A minibinder for an antibiotic biosynthesis monooxygenase

The target was an antibiotic biosynthesis monooxygenase from Alphaproteobacteria.

Target sequence: MIDRALFVRIEAKEGKEDEVEEFLRKALADVNEEEGTINWYAVKFGSRDFAIFDTFGSEKDRLAHLAGKVGRALIAHTPTLLHGIPKIEHAEVLASK

Starting binder sequence: SKKEEYREEIRELKKKAKEILKRASPEERKEIRENFDLFFDILEDLIEHFYGDDDDDDGDDDDDDDTIEYLLDEMFEEMDELIEFYDKKVEKR

This is the structural model for those sequences.
């Protein structure tokens, strides 16, 4: 059952836009190894604005994703790649198709 | 207990983070604090969800314990690297 989500907004540092995009494109392989992450979408809104929306069957699976390889890498690279920290919002899934 | 061992590690890391923040300029301090806080929040949530206060989780020897310990170990390693990064960034203070 899809029950929980994260909405993560990411702004790249000026000049780091391609590196953030590459990070997100490469992250899919690691996310695919996460059994608890049901859906995962990484999107680009403009030159430096990105977002991730992902869904989980439980709070436990959401937390494991945040502490997983992709989550750790995103947060650890914040000072070199991002303008500010990622803006992470926890959400409850009301409906999905 | 494992919970107490992890909390002691967090306490030591928070001491190091506090010392870095004291040396940081006012402009740097907000970013550094927010980044540390994000890592600490995830670490603490892991500990609370998997080792909770009512704690009888030692009767279970399945794969979840190994996975959680791996995630915690990796989070602590990443936090050590982040502390080292900011320590160098604020050096000379």
């Amino acid at each position: 059952m899809i029950d929980r989500a994260l909405f993560v907004r990411i702004e790249a540092k000026e000049g780091k836009e391609d590196e953030v995009e590459e990070f997100l494109r490469k992250a899919l392989a690691d996310v695919n190894e996460e059994e608890g992450t049901i859906n995962w979408y990484a999107v680009k809104f403009g030159s430096r604005d990105f977002a991730i929306f992902d869904t989980f069957g439980s709070e436990k699976d959401r937390l494991a994703h945040l502490a997983g390889k992709v989550g750790r890498a995103l947060i650890a690279h914040t000072p070199t790649l991002l303008h500010g920290i990622p803006k992470i919002e926890h959400a409850e899934v009301l409906a999905s198709k | 207990s494992k919970k107490e061992e992890y909390r002691e590690e967090i306490r030591e890391l928070k001491k190091k983070a506090k010392e870095i923040l004291k040396r940081a300029s006012p402009e740097e301090r907000k970013e550094i604090r927010e980044n540390f806080d994000l890592f600490f929040d995830i670490l603490e949530d892991l500990i609370e969800h998997f080792y909770g206060d009512d704690d009888d989780d030692d009767g279970d020897d399945d794969d979840d314990d190994d996975t959680i310990e791996y995630l915690l170990d990796e989070m602590f390693e990443e936090m050590d690297e982040l502390i080292e990064f900011y320590d160098k960034k604020v050096e000379k203070r």

All structures and changes in binding described here were predicted by computation, and none was measured.

Round 1. The first edit put tryptophan in place of Asp45, in the binder's second helix. The modelled interface deteriorated sharply, and the starting design remained the incumbent. Asp45 had rested against Leu63, on a target helix, whereas the variant could not be placed on the target with confidence. A leucine might seem a good partner for an indole ring, but there may have been too little room for so large a group.

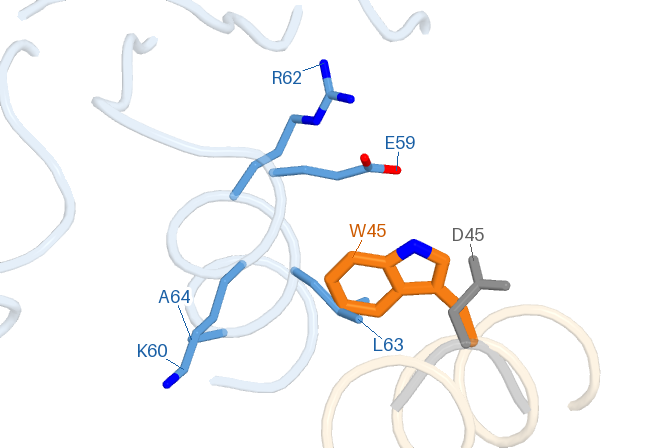
Tryptophan in place of Asp45, overlaid on the earlier pose near target Lys60, Leu63 and Ala64, with the old side chain gray, the new one orange and the target's residues blue. These views use one predicted model apiece and draw its polar contacts as dashes; the text follows the consensus of the predictions, so the two can differ.

Round 2. Two edits came together in the binder's third helix, phenylalanine in place of Leu71 and tyrosine in place of Phe85. The pair was predicted to be severely damaging and was discarded. Leu71 had sat against target Ala64, and Phe85 against target Pro79 and Thr80; afterwards there was no reliable binding mode. One edit added bulk and the other a hydroxyl, and this round alone could not apportion the loss.

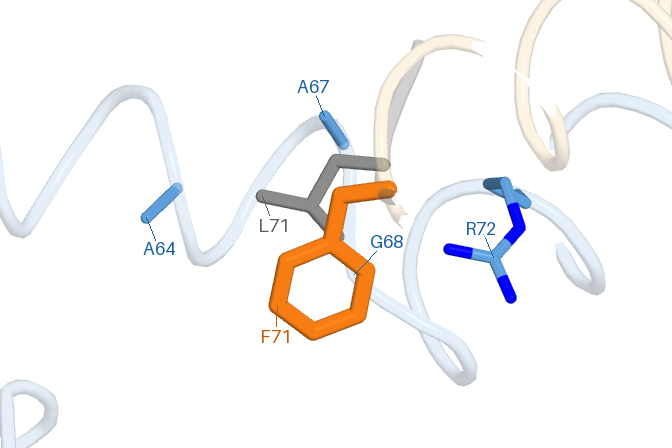
Phenylalanine in place of Leu71, superposed on the earlier pose beside target Ala64, Ala67, Gly68 and Arg72.

Round 3. Leucine in place of Phe39, in the binder's second helix, was predicted to be deleterious, and the incumbent stood. The phenyl ring had lain against target Ile75, and without it the position of the binder became uncertain. Since leucine is also hydrophobic, the likely shortfall was in reach or in the broad, flat surface that a ring offers.

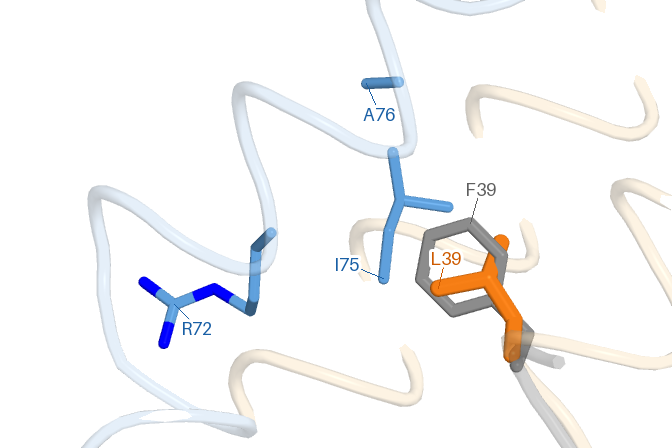
Leucine in place of Phe39, with target Arg72, Ile75 and Ala76.

Round 4. With tyrosine in place of His49, further along the same helix, the modelled interface improved, and this variant became the incumbent. The histidine had touched only target Leu63. The tyrosine kept that contact and extended to target Glu59 and Lys60. Charged residues have nonpolar methylene groups below their tips, and the longer aromatic side chain plausibly gained by covering these along with the leucine.

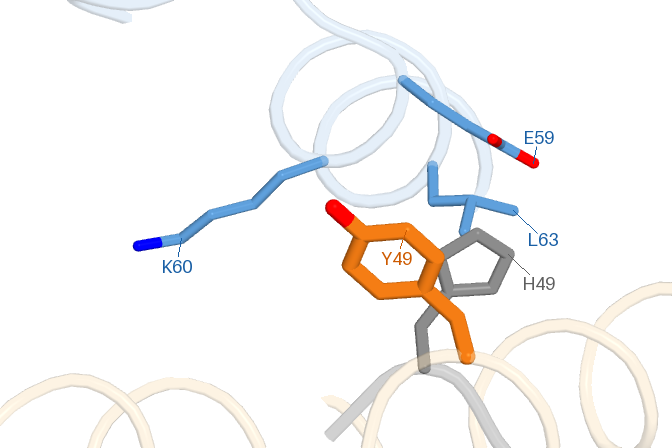
Tyrosine in place of His49, with target Glu59, Lys60 and Leu63.

Round 5. Next came phenylalanine in place of Glu78, in the binder's third helix. It was predicted to be highly deleterious and was not kept. In the incumbent the glutamate lay against target Ala76, but the variant gave no dependable complex. That modest contact did not explain so large a loss, and the result spoke only for the ring in this particular background.

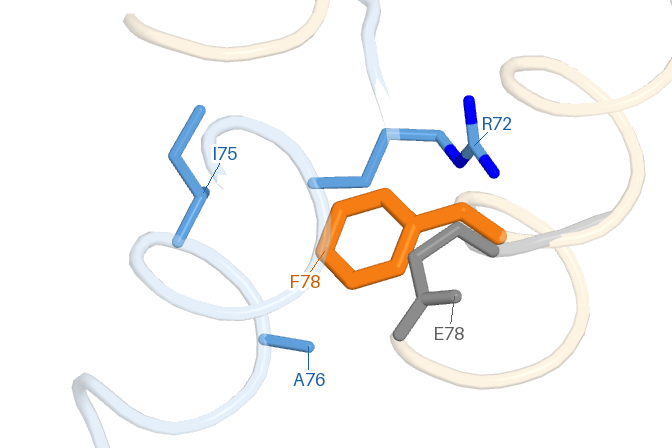
Phenylalanine in place of Glu78, overlaid on the earlier pose near target Arg72, Ile75 and Ala76.

Round 6. Lysine in place of Met75, also in the third helix, made the modelled interface deteriorate steeply, so methionine stayed. It had packed against target Ala67 and Arg72, and no trustworthy arrangement emerged with lysine. The two side chains are similarly long and flexible, which pointed to charge as the problem. An ammonium group would be costly to bury against an alanine and unwelcome beside an arginine.

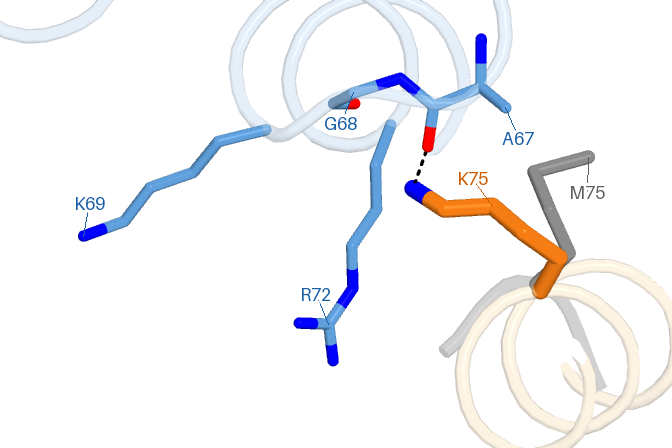
Lysine in place of Met75, with target Ala67, Gly68, Lys69 and Arg72.

Round 7. Phenylalanine in place of Leu38, in the binder's second helix, was predicted to be very damaging and was set aside. The leucine had nestled among target Ile75 on a helix, Ile85 and Pro86 on a loop, and Ile88 on a strand. The variant could not be docked convincingly. This hydrophobic hollow appeared to select for shape, accepting a branched aliphatic group more readily than a larger, rigid ring.

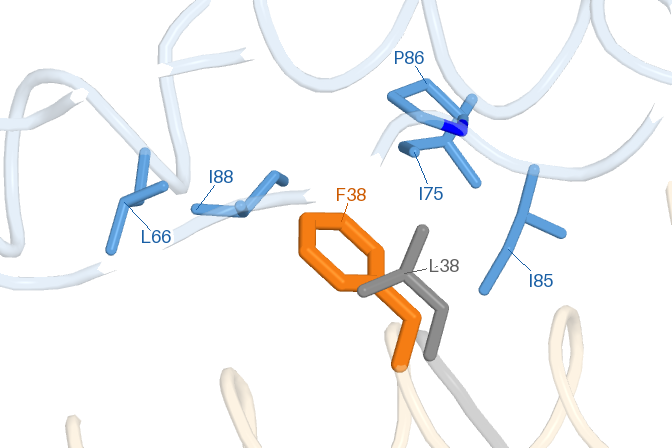
Phenylalanine in place of Leu38, among target Leu66, Ile75, Ile85, Pro86 and Ile88.

Round 8. Serine in place of Leu38 was combined with alanine in place of Glu78. The modelled interface deteriorated badly, and neither edit was carried forward. With no credible complex, there was nothing to replace the contacts of Leu38 in the hollow or of Glu78 with target Ala76. A small, polar serine would leave the target's isoleucines uncovered, making it the natural suspect, although the alanine may have contributed.

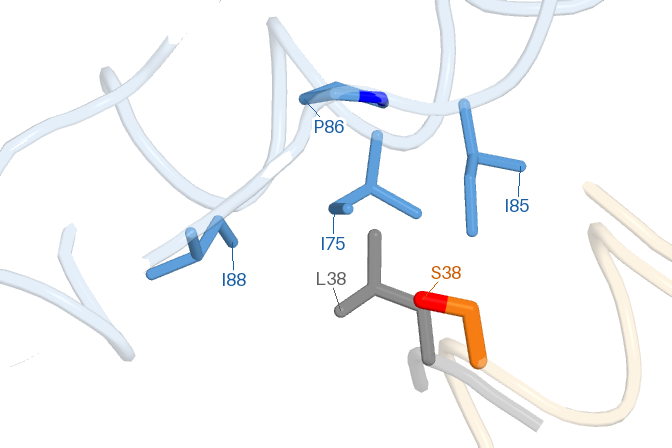
Serine in place of Leu38, with target Ile75, Ile85, Pro86 and Ile88.

Round 9. Asparagine in place of Asp65, in the binder's aspartate-rich loop, was predicted to be neutral, and the incumbent was retained. Neither side chain made a persistent contact with the target, so removing this charge presumably changed little. Elsewhere, binder Glu78 lost its contact with target Ala76 at no evident cost.

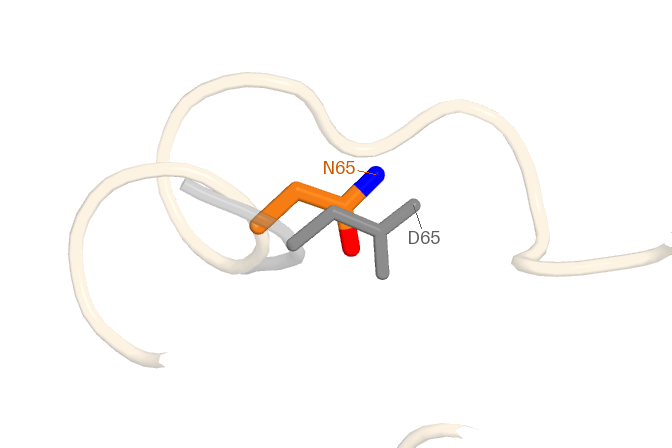
Asparagine in place of Asp65, with no target residue near enough to be drawn.

Round 10. Phenylalanine in place of Leu71 was now tried alone. It was predicted to be strongly deleterious and was dropped. In the incumbent, the leucine lay across target Ala64 and Ala67; with the ring, no well-defined complex formed. Alanines let a partner helix approach closely, probably leaving little clearance for extra bulk. This edit could by itself have accounted for round 2, which left the effect of tyrosine at binder position 85 unknown.

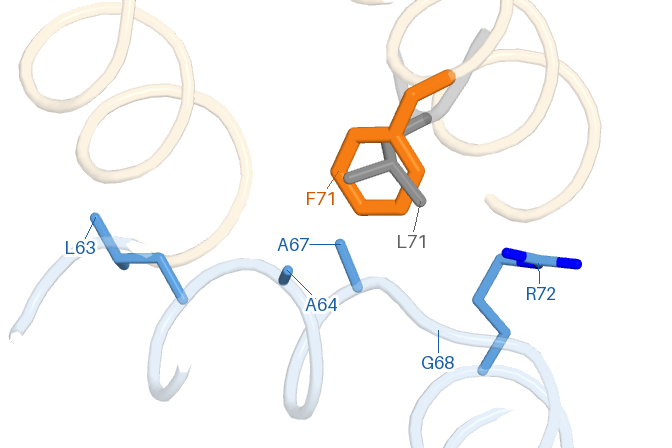
Phenylalanine in place of Leu71, superposed on the earlier pose near target Leu63, Ala64, Ala67 and Arg72.

Round 11. The binder then received lysine in place of Leu38. The modelled interface deteriorated heavily, and the leucine was kept. Its packing against target Ile75, Ile85, Pro86 and Ile88 gave way to an uncertain placement of the binder. Those side chains offer nothing to compensate a buried charge. Together with the phenylalanine and serine variants, this suggested that the hollow needed both nonpolar character and a close match in size.

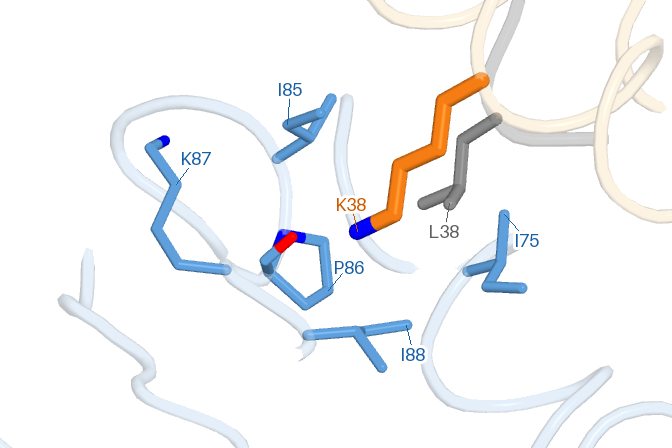
Lysine in place of Leu38, overlaid on the earlier pose among target Ile75, Ile85, Pro86, Lys87 and Ile88.

Round 12. This round paired phenylalanine in place of Leu46, in the binder's second helix, with phenylalanine in place of Asp64, in its loop. The combination was predicted to be severely damaging, and the incumbent was unchanged. Leu46 had contacted target Ala67, while Asp64 had lain against target Lys60 and formed a salt bridge with it. The variant had no convincing bound position. Crowding at the alanine, loss of the ion pair, or both could have been responsible.

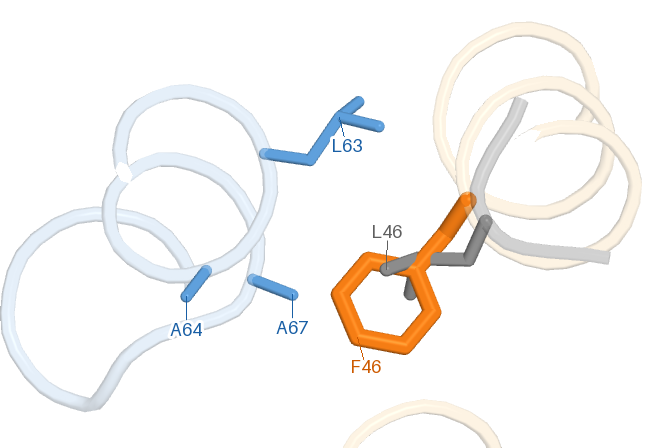
Phenylalanine in place of Leu46, superposed on the earlier pose beside target Leu63, Ala64 and Ala67.

Round 13. Leucine in place of Phe50, near the end of the binder's second helix, was predicted to be beneficial and gave a new incumbent. The phenylalanine had leaned on target Lys60, whereas the leucine made no lasting contact with the target. Instead, Ile68 of the binder's third helix came against Lys60. The gain may therefore have been indirect, with the smaller side chain allowing that helix to settle against the target.

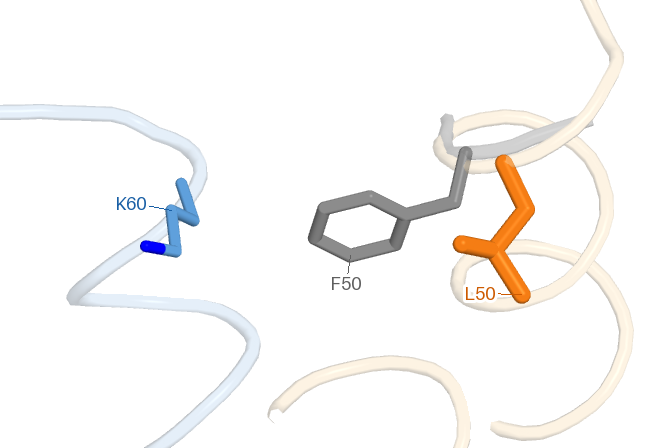
Leucine in place of Phe50, with target Lys60.

Round 14. Lysine in place of Glu31 and methionine in place of Asn35 were introduced together in the second helix. The modelled interface improved, and both passed into the incumbent. Glu31 had only grazed target Thr78 and Pro79. The lysine packed against Pro79 and hydrogen-bonded to the backbone of target Leu82, although it came near the like charge of target Lys13. Asn35 had contacted target Thr78, while the methionine spread over target Ile75, Ala76 and Pro79, a nonpolar patch well suited to a flexible thioether.

The surroundings shifted as well. Binder Phe39 gained contacts with target Arg72 and Ala76, and binder Glu78 formed a salt bridge with Arg72. Binder Asp45, Glu74 and Phe85 lost their packing against target Leu63, Arg72 and Pro79, respectively. Either edit, or both, could have produced the gain.

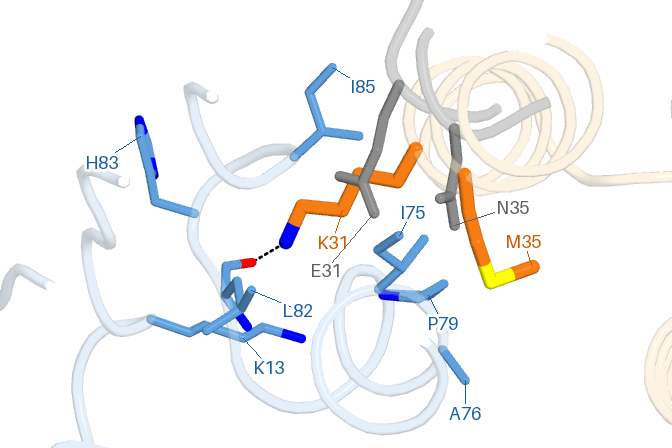
Methionine in place of Asn35 and lysine in place of Glu31, with target Lys13, Ile75, Ala76, Pro79 and Leu82.

Round 15. The third helix took methionine in place of Ile68 and lysine in place of Glu74. The pair was predicted to be tolerated, with no clear gain, and was not adopted. The methionine kept the isoleucine's contacts with target Lys60 and Ala64 and added target Leu63. The lysine packed against target Arg72, where the glutamate had made a salt bridge. Meanwhile, binder Lys31 moved from target Pro79 to Thr78 and Gly84, gaining a hydrogen bond to the Thr78 backbone, and binder Met35 lost target Ile75 and Ala76. Gains and losses may have cancelled, or each may have mattered little.

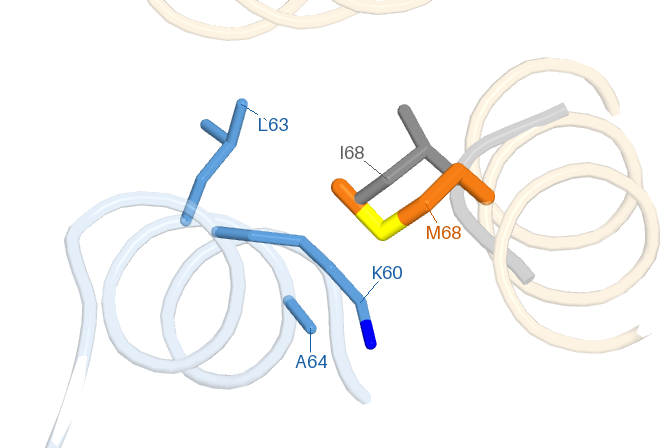
Methionine in place of Ile68, with target Lys60, Leu63 and Ala64.

Round 16. Lysine in place of Glu78 left the modelled interface essentially unchanged, and the incumbent stayed. The glutamate had both packed against target Arg72 and formed a salt bridge with it; the lysine kept only the packing. That even a charge reversal was tolerated suggested that this ion pair contributed little, as is common for those exposed to solvent.

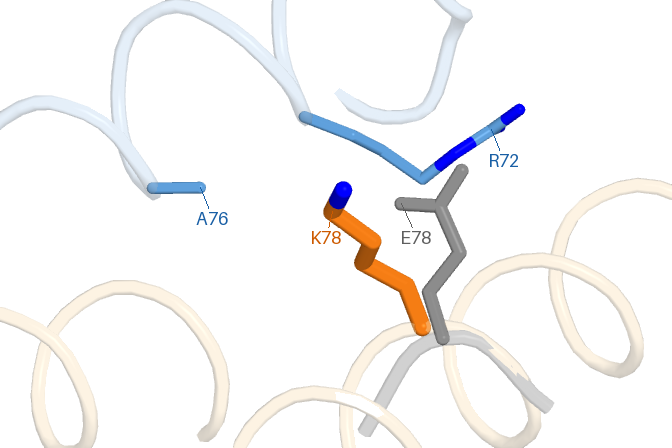
Lysine in place of Glu78, with target Arg72 and Ala76.

Round 17. Isoleucine in place of Lys31 was combined with phenylalanine in place of Glu78. Together they were predicted to be advantageous, and the variant became the incumbent. The isoleucine gave up the hydrogen bond to target Leu82, but kept Pro79, added Thr78 and Gly84, and removed the positive charge near target Lys13. The phenylalanine lay against target Arg72 without a salt bridge, and aromatic rings often pair well with arginine.

Neither edit was tested alone in this background. Still, the same phenylalanine had been predicted to be highly deleterious in round 5, when Glu78 touched target Ala76 rather than Arg72. Other edits may have changed the setting of this position enough to admit a ring.

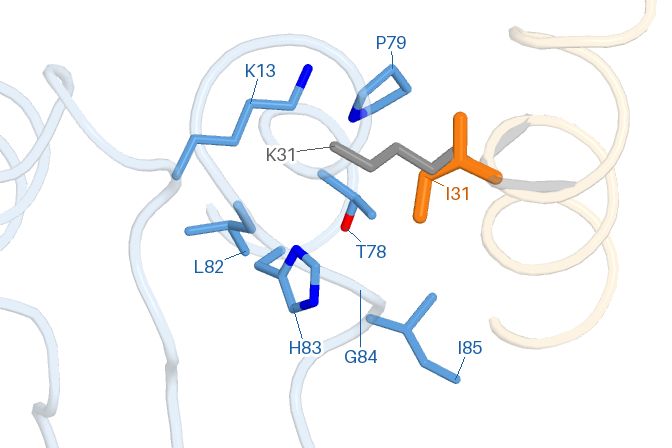
Isoleucine in place of Lys31, with target Lys13, Thr78, Pro79, Leu82 and Gly84.

That last variant was the best of the run, with a confidently modelled interface and a large predicted improvement over the start. It differed from the starting binder by carrying Ile31, Met35, Tyr49, Leu50 and Phe78.

Final binder sequence: SKKEEYREEIRELKKKAKEILKRASPEERKIIREMFDLFFDILEDLIEYLYGDDDDDDGDDDDDDDTIEYLLDEMFEFMDELIEFYDKKVEKR

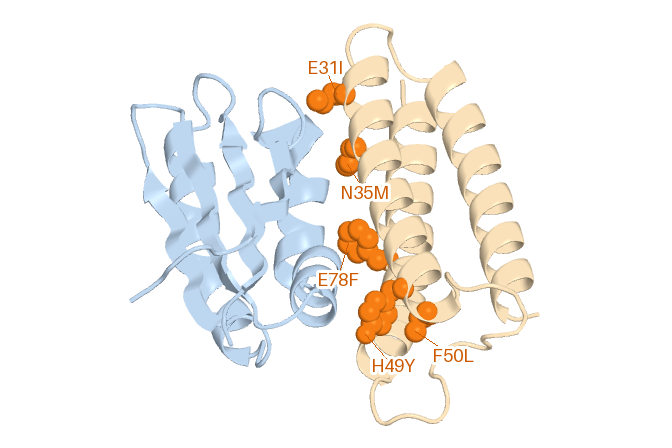
The whole final complex, with the target pale blue, the binder pale orange and the side chains that differ from the start as orange spheres.

For this target, the predictions favored two binder helices presenting a closely fitted, mostly nonpolar face. At its heart, they favored leucine at binder position 38 for the hollow around target Ile75, Ile85 and Ile88, and phenylalanine at 39 over target Arg72, Ile75 and Ala76. Against target Ala64 and Ala67, they favored Leu71 and the uncharged Met75, with binder Ile42 and Leu46 also covering Ala67.

At one end of this face, the models preferred tyrosine at binder position 49, over target Lys60 and Leu63, and leucine at 50, with Ile68 reaching Lys60. At the other end, the best design covered the surface around target Pro79 with Ile31, Ile32 and Met35, though the edits there were only tested in pairs. Salt bridges to target Arg72 appeared dispensable, and the value of a ring at binder position 78 depended on the rest of the design.

The predictions argued against tryptophan at binder position 45, a ring at 38 or 71, a positive charge at 38 or 75, and shrinking Phe39 to leucine. Paired edits also cast doubt on serine at 38 and on phenylalanine at 46 or 64. Added hydrophobic surface was favored only where the target seemed to have room for it.